Nanobody variants against a DUF3227 domain-containing protein

The target was a DUF3227 domain-containing protein from Candidatus Bathyarchaeota archaeon.

Target sequence: MKNKEFDEILLQVIEQSFAQIGRSMGKVVYHYLERDFSVSRKRIPMNTRTFSACLKAIFGEGTQVLIEMLIVEKLYAEIDTRLQTREDYNFSDYVKKARKIYITKK

Starting nanobody, numbered sequentially along the chain: QVQLQESGGGSVQPGGSLTLSCAASGYTGGISFMGWFRQAPGKENEGVAAIYIEGGRTTYADSVKGRFTISRDNAKDTVYLRMNSLKPEDTAIYYCASIARDRYTRSVNLYWGQGTQVTVSS

The predicted pose of the binder on its target:
Amino acid sequence: MKNKEFDEILLQVIEQSFAQIGRSMGKVVYHYLERDFSVSRKRIPMNTRTFSACLKAIFGEGTQVLIEMLIVEKLYAEIDTRLQTREDYNFSDYVKKARKIYITKK
Amino acid sequence: QVQLQESGGGSVQPGGSLTLSCAASGYTGGISFMGWFRQAPGKENEGVAAIYIEGGRTTYADSVKGRFTISRDNAKDTVYLRMNSLKPEDTAIYYCASIARDRYTRSVNLYWGQGTQVTVSS
Repeated sequence: MKNKEFDEILLQVIEQSFAQIGRSMGKVVYHYLERDFSVSRKRIPMNTRTFSACLKAIFGEGTQVLIEMLIVEKLYAEIDTRLQTREDYNFSDYVKKARKIYITKK
Repeated sequence: QVQLQESGGGSVQPGGSLTLSCAASGYTGGISFMGWFRQAPGKENEGVAAIYIEGGRTTYADSVKGRFTISRDNAKDTVYLRMNSLKPEDTAIYYCASIARDRYTRSVNLYWGQGTQVTVSS
């Protein structure tokens, strides 16, 4: 299923992004996300706004921006699509657009 | 290989100013993001300021808004962090970071500089 494939791609890209920023970053984020927001790692693709809020709460806006930009750039590269940034898009908007592109490319 | 070189760190009294610079080299594809991060003794890494290369949008940590300014040299892959009204709390190692694409492998990676020390003491 294209939706399930996209979810796995997003989760993989998130893990890769955390690893490049800090070795323990993923562990910390997944812990707080589950503890404070009741979202397990597997459910991040359906809870991207909550994921973004969690990043801001843990790291503040500056580090949140770095993490999210890295994820988005890697995600669009993985689905072979040129990223065109928009000032009115947040993290969830970029992910939603990427998902639509991916699942319609049969 | 992408390399980031920081400069401009040093010691200054509270209320003083410093300007950091970061030059990127060795990239084969576009740089999409450049930013400054800092780590104070005993604290977590904190994002300070960043600039999106496309569009030129800037972001700042709340703790530095109004005091720090990030800018980019359009002709070069160099970003600057102008730090005014420095406080002892700004004492940290400042790291430059960039997100760049590899033209040949098409992978996107994060790159870090080696850091430059900023010390603000009375």

All structures and binding effects described here were predicted by computation, and none was measured in a laboratory.

1. The first variant carried I99L in the binder's CDR3, where the isoleucine lay against target M69, L70 and E73. Predicted binding was reduced, and the starting design remained the lead. The pose shifted, and both L99 and binder F33 lost contact with M69. Since leucine matches isoleucine in size, its different branching was the likely cause.

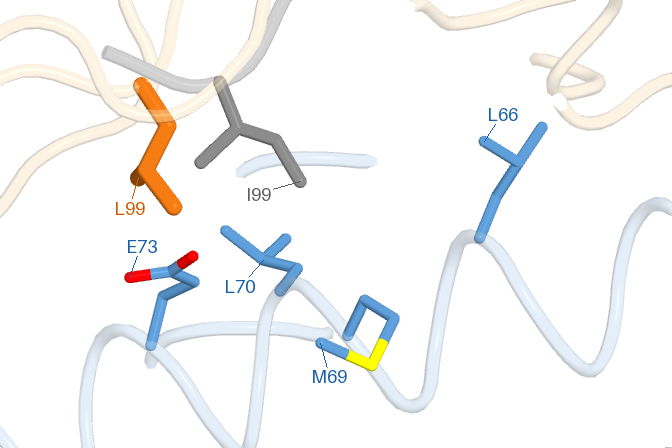
I99L beside target L66, M69, L70 and E73, with the old side chain in gray, the new one in orange and target residues in blue. Dashes in these pictures mark polar contacts in a single prediction; the text counts only contacts that most of the models share.

2. N109D replaced a CDR3 asparagine that hydrogen-bonded to target Q20. The swap was predicted to be neutral and was not kept. Aspartate preserved the bond, rested against Q20 and formed a salt bridge with target K74. These contacts did not explain the lack of benefit.

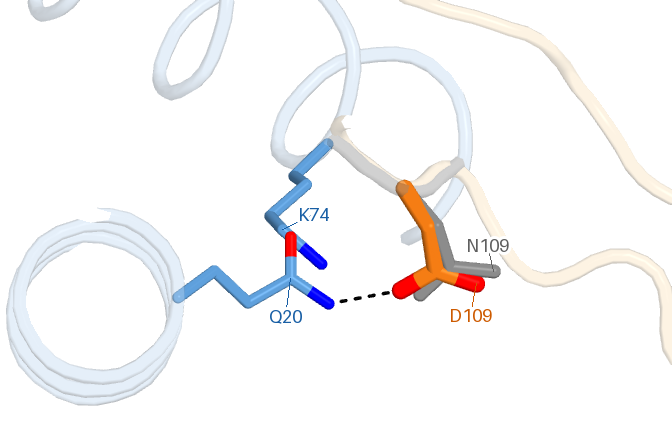
N109D with target Q20 and K74.

3. E54H, R101K and V108E were made together. Binder V108 touched target E73 and K74, with a backbone hydrogen bond to the latter, while E54 grazed target L83 and T85 and R101 had no consistent partner. A large predicted loss followed, and the binder could not be placed reliably. A new carboxylate beside E73 may have been repelled, but that swap was not tested alone.

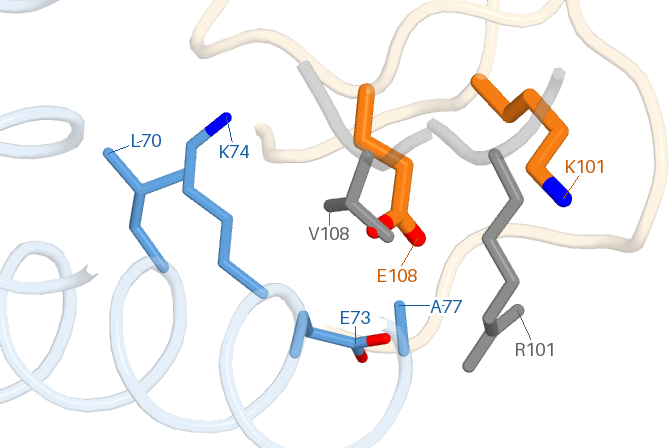
V108E and R101K with target L70, E73, K74 and A77.

4. L110Y altered a CDR3 leucine that sat among target Q20, I21, L66 and L70 and made a backbone hydrogen bond to Q20. Predicted binding was greatly reduced. Tyrosine touched only Q20 and L70, the pose moved, and binder positions 109 and 110 lost their hydrogen bonds to Q20. The ring was probably too bulky for this site.

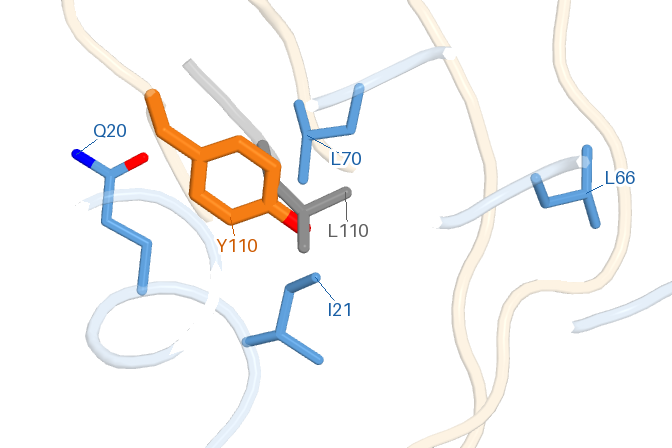
L110Y among target Q20, I21, L66 and L70.

5. The next variant combined F33L, E54F and R106L. In CDR1, F33 lay against target L66 and M69, whereas E54 only brushed target L83 and T85, as R106 did target A77. The set was predicted to be deleterious. L33 lost M69, binder W112 lost L66, and the other new side chains stayed peripheral. Thinner hydrophobic packing was a plausible cause, though no single swap could be blamed.

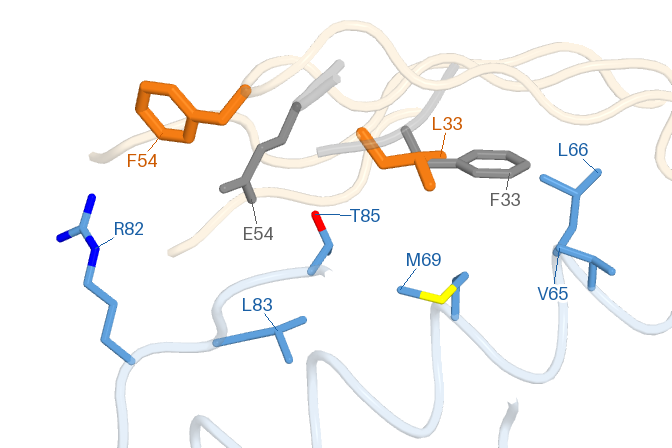
F33L and E54F with target V65, L66, M69, R82, L83 and T85.

6. E54Q, R57L and R106E changed residues that skimmed the target, E54 at L83 and T85, R57 at E87 and R106 at A77. The result was a predicted loss. Q54 hydrogen-bonded to T85 and L57 met E87, but E106 lay near target D80, where repulsion may have outweighed those additions.

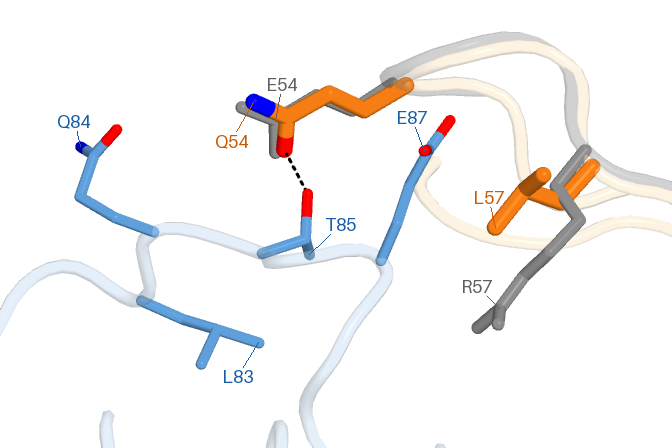
R57L and E54Q with target L83, Q84, T85 and E87.

7. Y52V shortened a CDR2 side chain that contacted target M69. Predicted binding was improved, and this variant became the current lead. Valine still reached M69, binder E54 settled against target T85, and binder D62 no longer lay close to the like-charged target E61. The smaller residue may have let its neighbors sit more favorably in this pose.

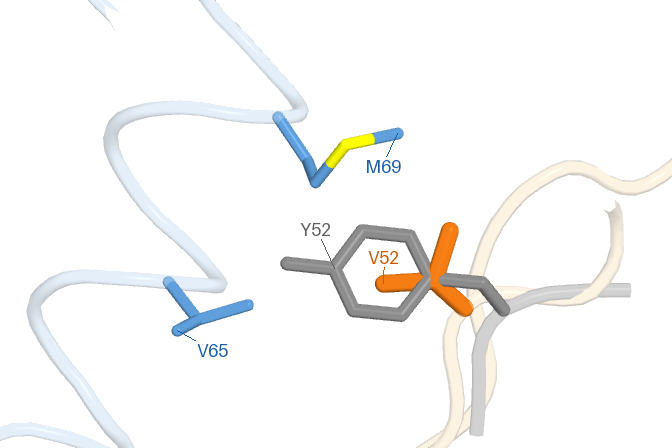
Y52V with target V65 and M69.

8. N109D was repeated on the lead carrying V52, in which N109 still hydrogen-bonded to target Q20. Predicted binding was essentially unchanged, so the lead stood. Aspartate again kept that bond and bridged to target K74. The cost of stripping water from the charges may have offset their attraction.

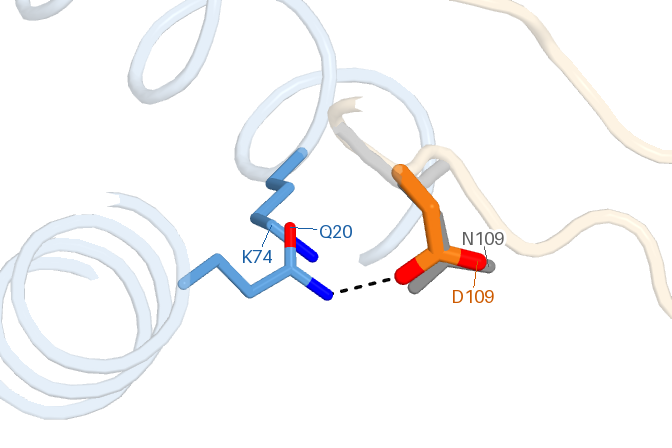
N109D beside target Q20 and K74.

9. L110T put a small polar residue in place of the leucine, which in the current lead touched target Q20, I21 and L70. It was predicted to be deleterious. Threonine retained the backbone bond to Q20 but nestled only against L70, and binder G47 lost its backbone bond to target T63. The site appeared to be underfilled.

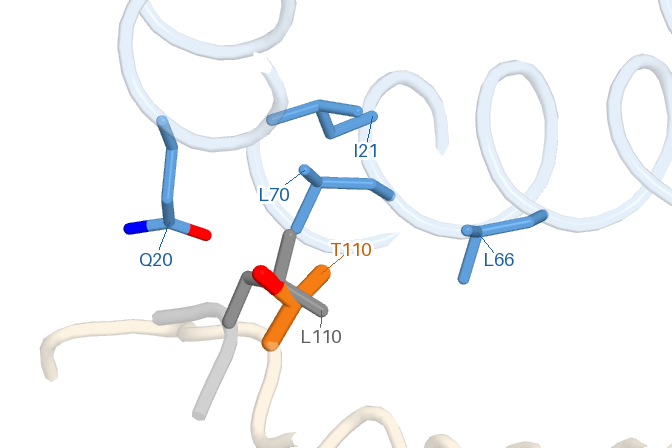
L110T among target Q20, I21, L66 and L70.

10. R57K, T59Q and I99V came next. Binder R57 had grazed target E61 and V65, T59 had touched target E61, and I99 had spanned target L66, M69, L70 and E73. Predicted binding was sharply reduced. In a shifted pose, K57 formed a salt bridge with target E87 and Q59 met V65 and L66, but V99 kept only L70, and binder F33 and F37 left L66. The disturbed hydrophobic packing may have cost more than the new contacts returned.

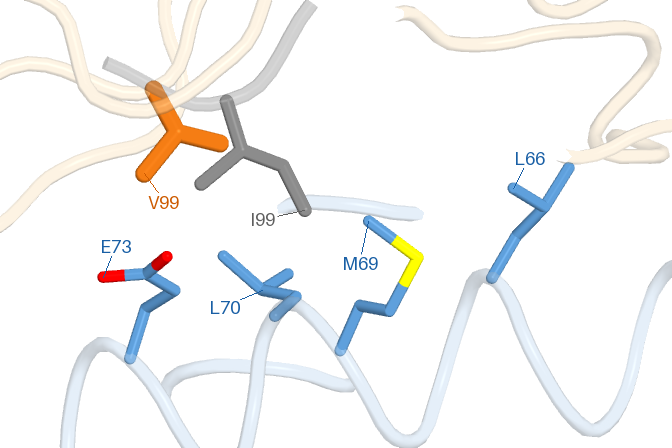
I99V with target L66, M69, L70 and E73.

11. E54D shortened a CDR2 glutamate that touched and hydrogen-bonded to target T85. The predicted effect was neutral, and the swap was dropped. Aspartate held those contacts and added a backbone hydrogen bond, suggesting that either acid suited this target loop.

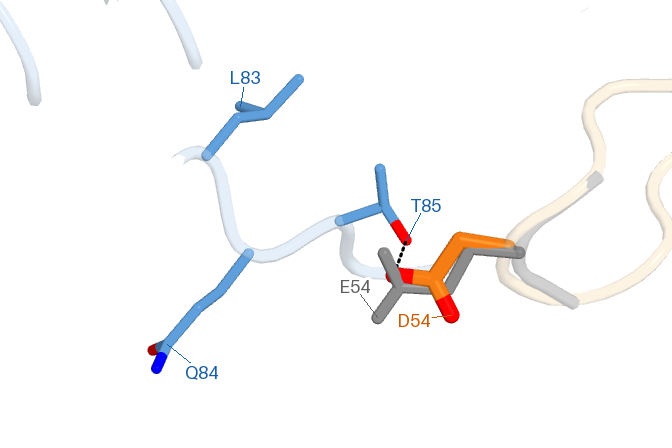
E54D with target L83, Q84 and T85.

12. E54D was then combined with R57G and I99A. In the lead, E54 bonded to target T85, R57 brushed target E61 and V65, and I99 contacted target L66, M69, L70 and E73. This gave a predicted loss. The pose changed, D54 and G57 had no lasting contacts, A99 scarcely reached L70, and binder D62 again neared E61. Trimming all these side chains apparently removed contacts without enough compensation.

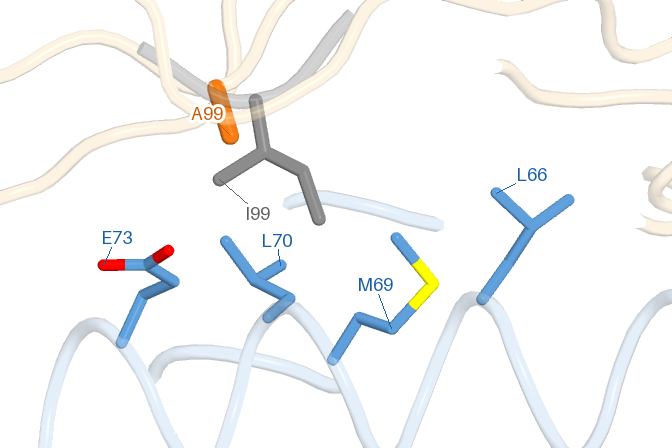
I99A with target L66, M69, L70 and E73.

13. V52F placed an aromatic ring where valine touched target M69. Predicted binding was reduced. Phenylalanine kept that contact, but binder E54 lost target T85 and binder D62 approached target E61. This reversed the changes seen with Y52V, suggesting that a small residue fitted better in this background.

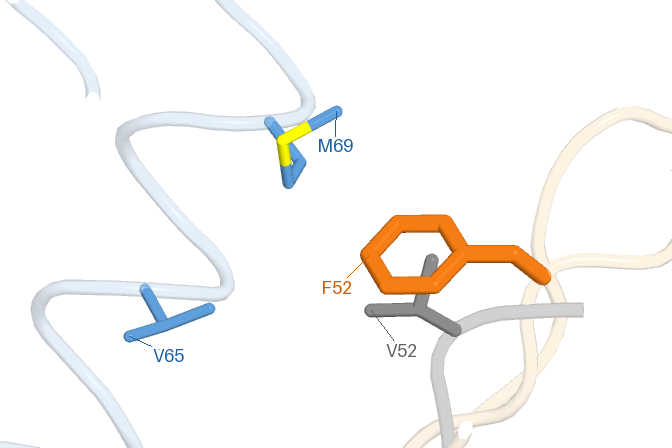
V52F with target V65 and M69.

14. L110W enlarged the residue lying against target Q20, I21 and L70. It was predicted to be strongly deleterious. Tryptophan kept the backbone bond to Q20 and touched target I21, L66 and L70, while binder E54 parted from target T85. The local contacts did not explain so large an effect, although excess bulk would also fit the tyrosine result.

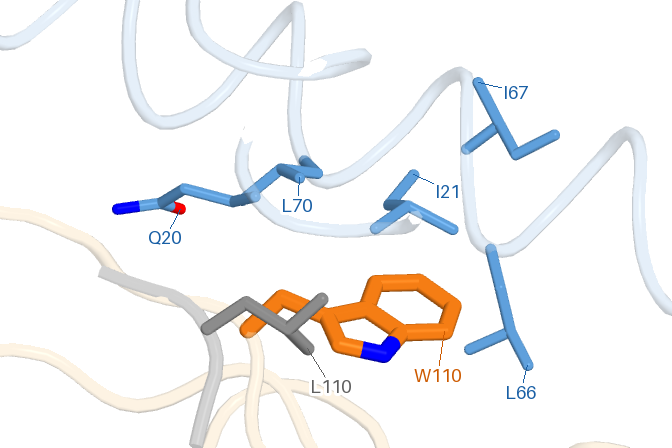
L110W among target Q20, I21, L66, I67 and L70.

15. S32A, I99A and N109P were introduced together. Binder S32 and N109 had hydrogen-bonded to target E73 and Q20, respectively, and I99 had touched target L66, M69, L70 and E73. Predicted binding was about unchanged, and the lead was retained. Those bonds vanished, A32 stayed against E73, and A99 and P109 made only glancing contacts. The pose shifted, bringing binder F33 onto L70 and binder A50 onto L66, which may have compensated.

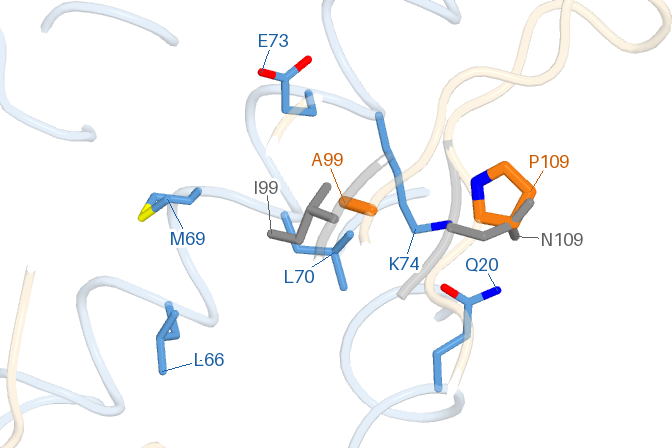
I99A and N109P with target Q20, L66, M69, L70, E73 and K74.

16. V52K, R57G and L110I formed the next variant. Binder V52 had contacted target M69, R57 had skimmed target E61 and V65, and L110 had touched target Q20, I21 and L70. The combination brought a predicted loss. K52 traded M69 for target T85, G57 only grazed target E87, and I110 kept its hydrophobic neighbors but lost the backbone bond to Q20. Losing either M69 or that bond could have contributed.

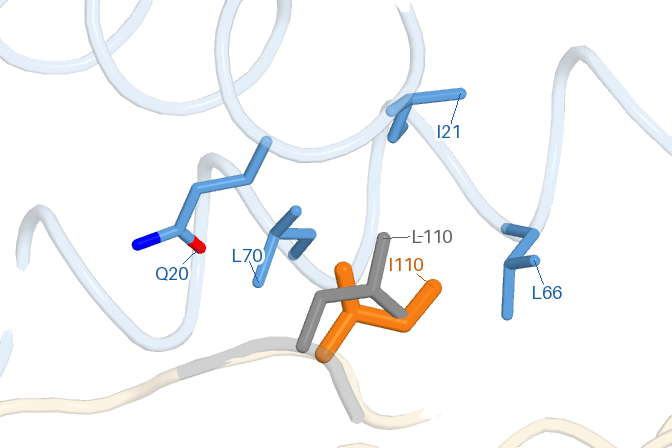
L110I among target Q20, I21, L66 and L70.

17. V52Y, I99A and N109D were combined. In the lead, V52 touched target M69, I99 spanned target L66, M69, L70 and E73, and N109 bonded to target Q20. A large predicted gain made this variant the current lead. The pose shifted, and while A99 only brushed L70, binder F33 moved onto L70 and E73 and binder F37 reached target I21. Y52 touched target M69 and T85, and D109 kept the Q20 bond while bridging to target K74. Alanine may have made room for the repacking, but earlier variants with I99A or N109D had shown no gain, so the benefit probably depended on the combination.

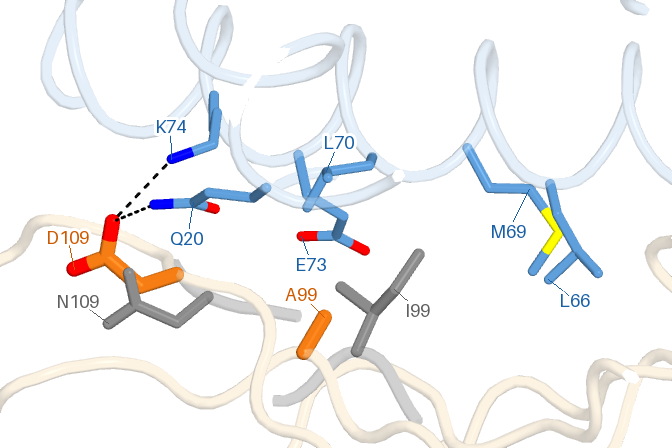
N109D and I99A with target Q20, L66, M69, L70, E73 and K74.

Variant 17 was the best design overall, with predicted binding greatly improved over the start. Because position 52 had returned to tyrosine, it differed from the starting nanobody only by I99A and N109D.

Final sequence: QVQLQESGGGSVQPGGSLTLSCAASGYTGGISFMGWFRQAPGKENEGVAAIYIEGGRTTYADSVKGRFTISRDNAKDTVYLRMNSLKPEDTAIYYCASAARDRYTRSVDLYWGQGTQVTVSS

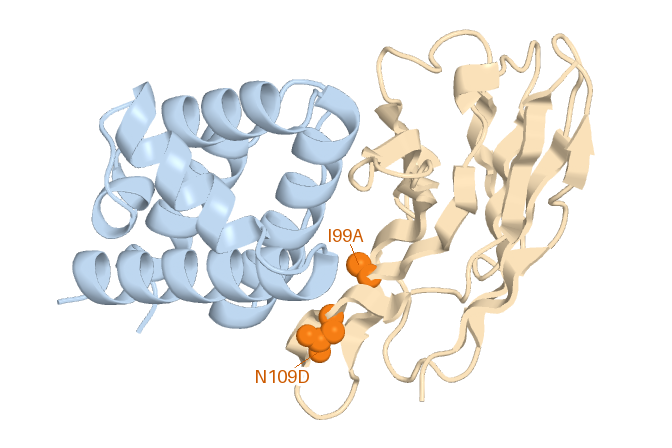
The final complex, with the target in pale blue, the binder in pale orange and the side chains that differ from the start as orange spheres.

Overall, the predictions favored a binder that covered the target's hydrophobic helical residues I21, L66, M69 and L70, using aromatic side chains at binder positions 33, 37 and 112 and leucine at 110. Position 52 depended on context: valine was preferred alongside I99, whereas the best design paired tyrosine with a small alanine at 99 and an aspartate at 109 facing target Q20 and K74. Polar contacts surrounded this patch in the final model, linking binder S32, R57, K65 and R106 to target E73, E87, E61 and D80, respectively, although none was tested alone.

The predictions disfavored aromatic or small polar residues at binder position 110 and leucine at 99. Less certainly, since the evidence came from combined swaps, they argued against shrinking F33, removing the R57 side chain, or placing acids at 106 and 108 near target D80 and E73.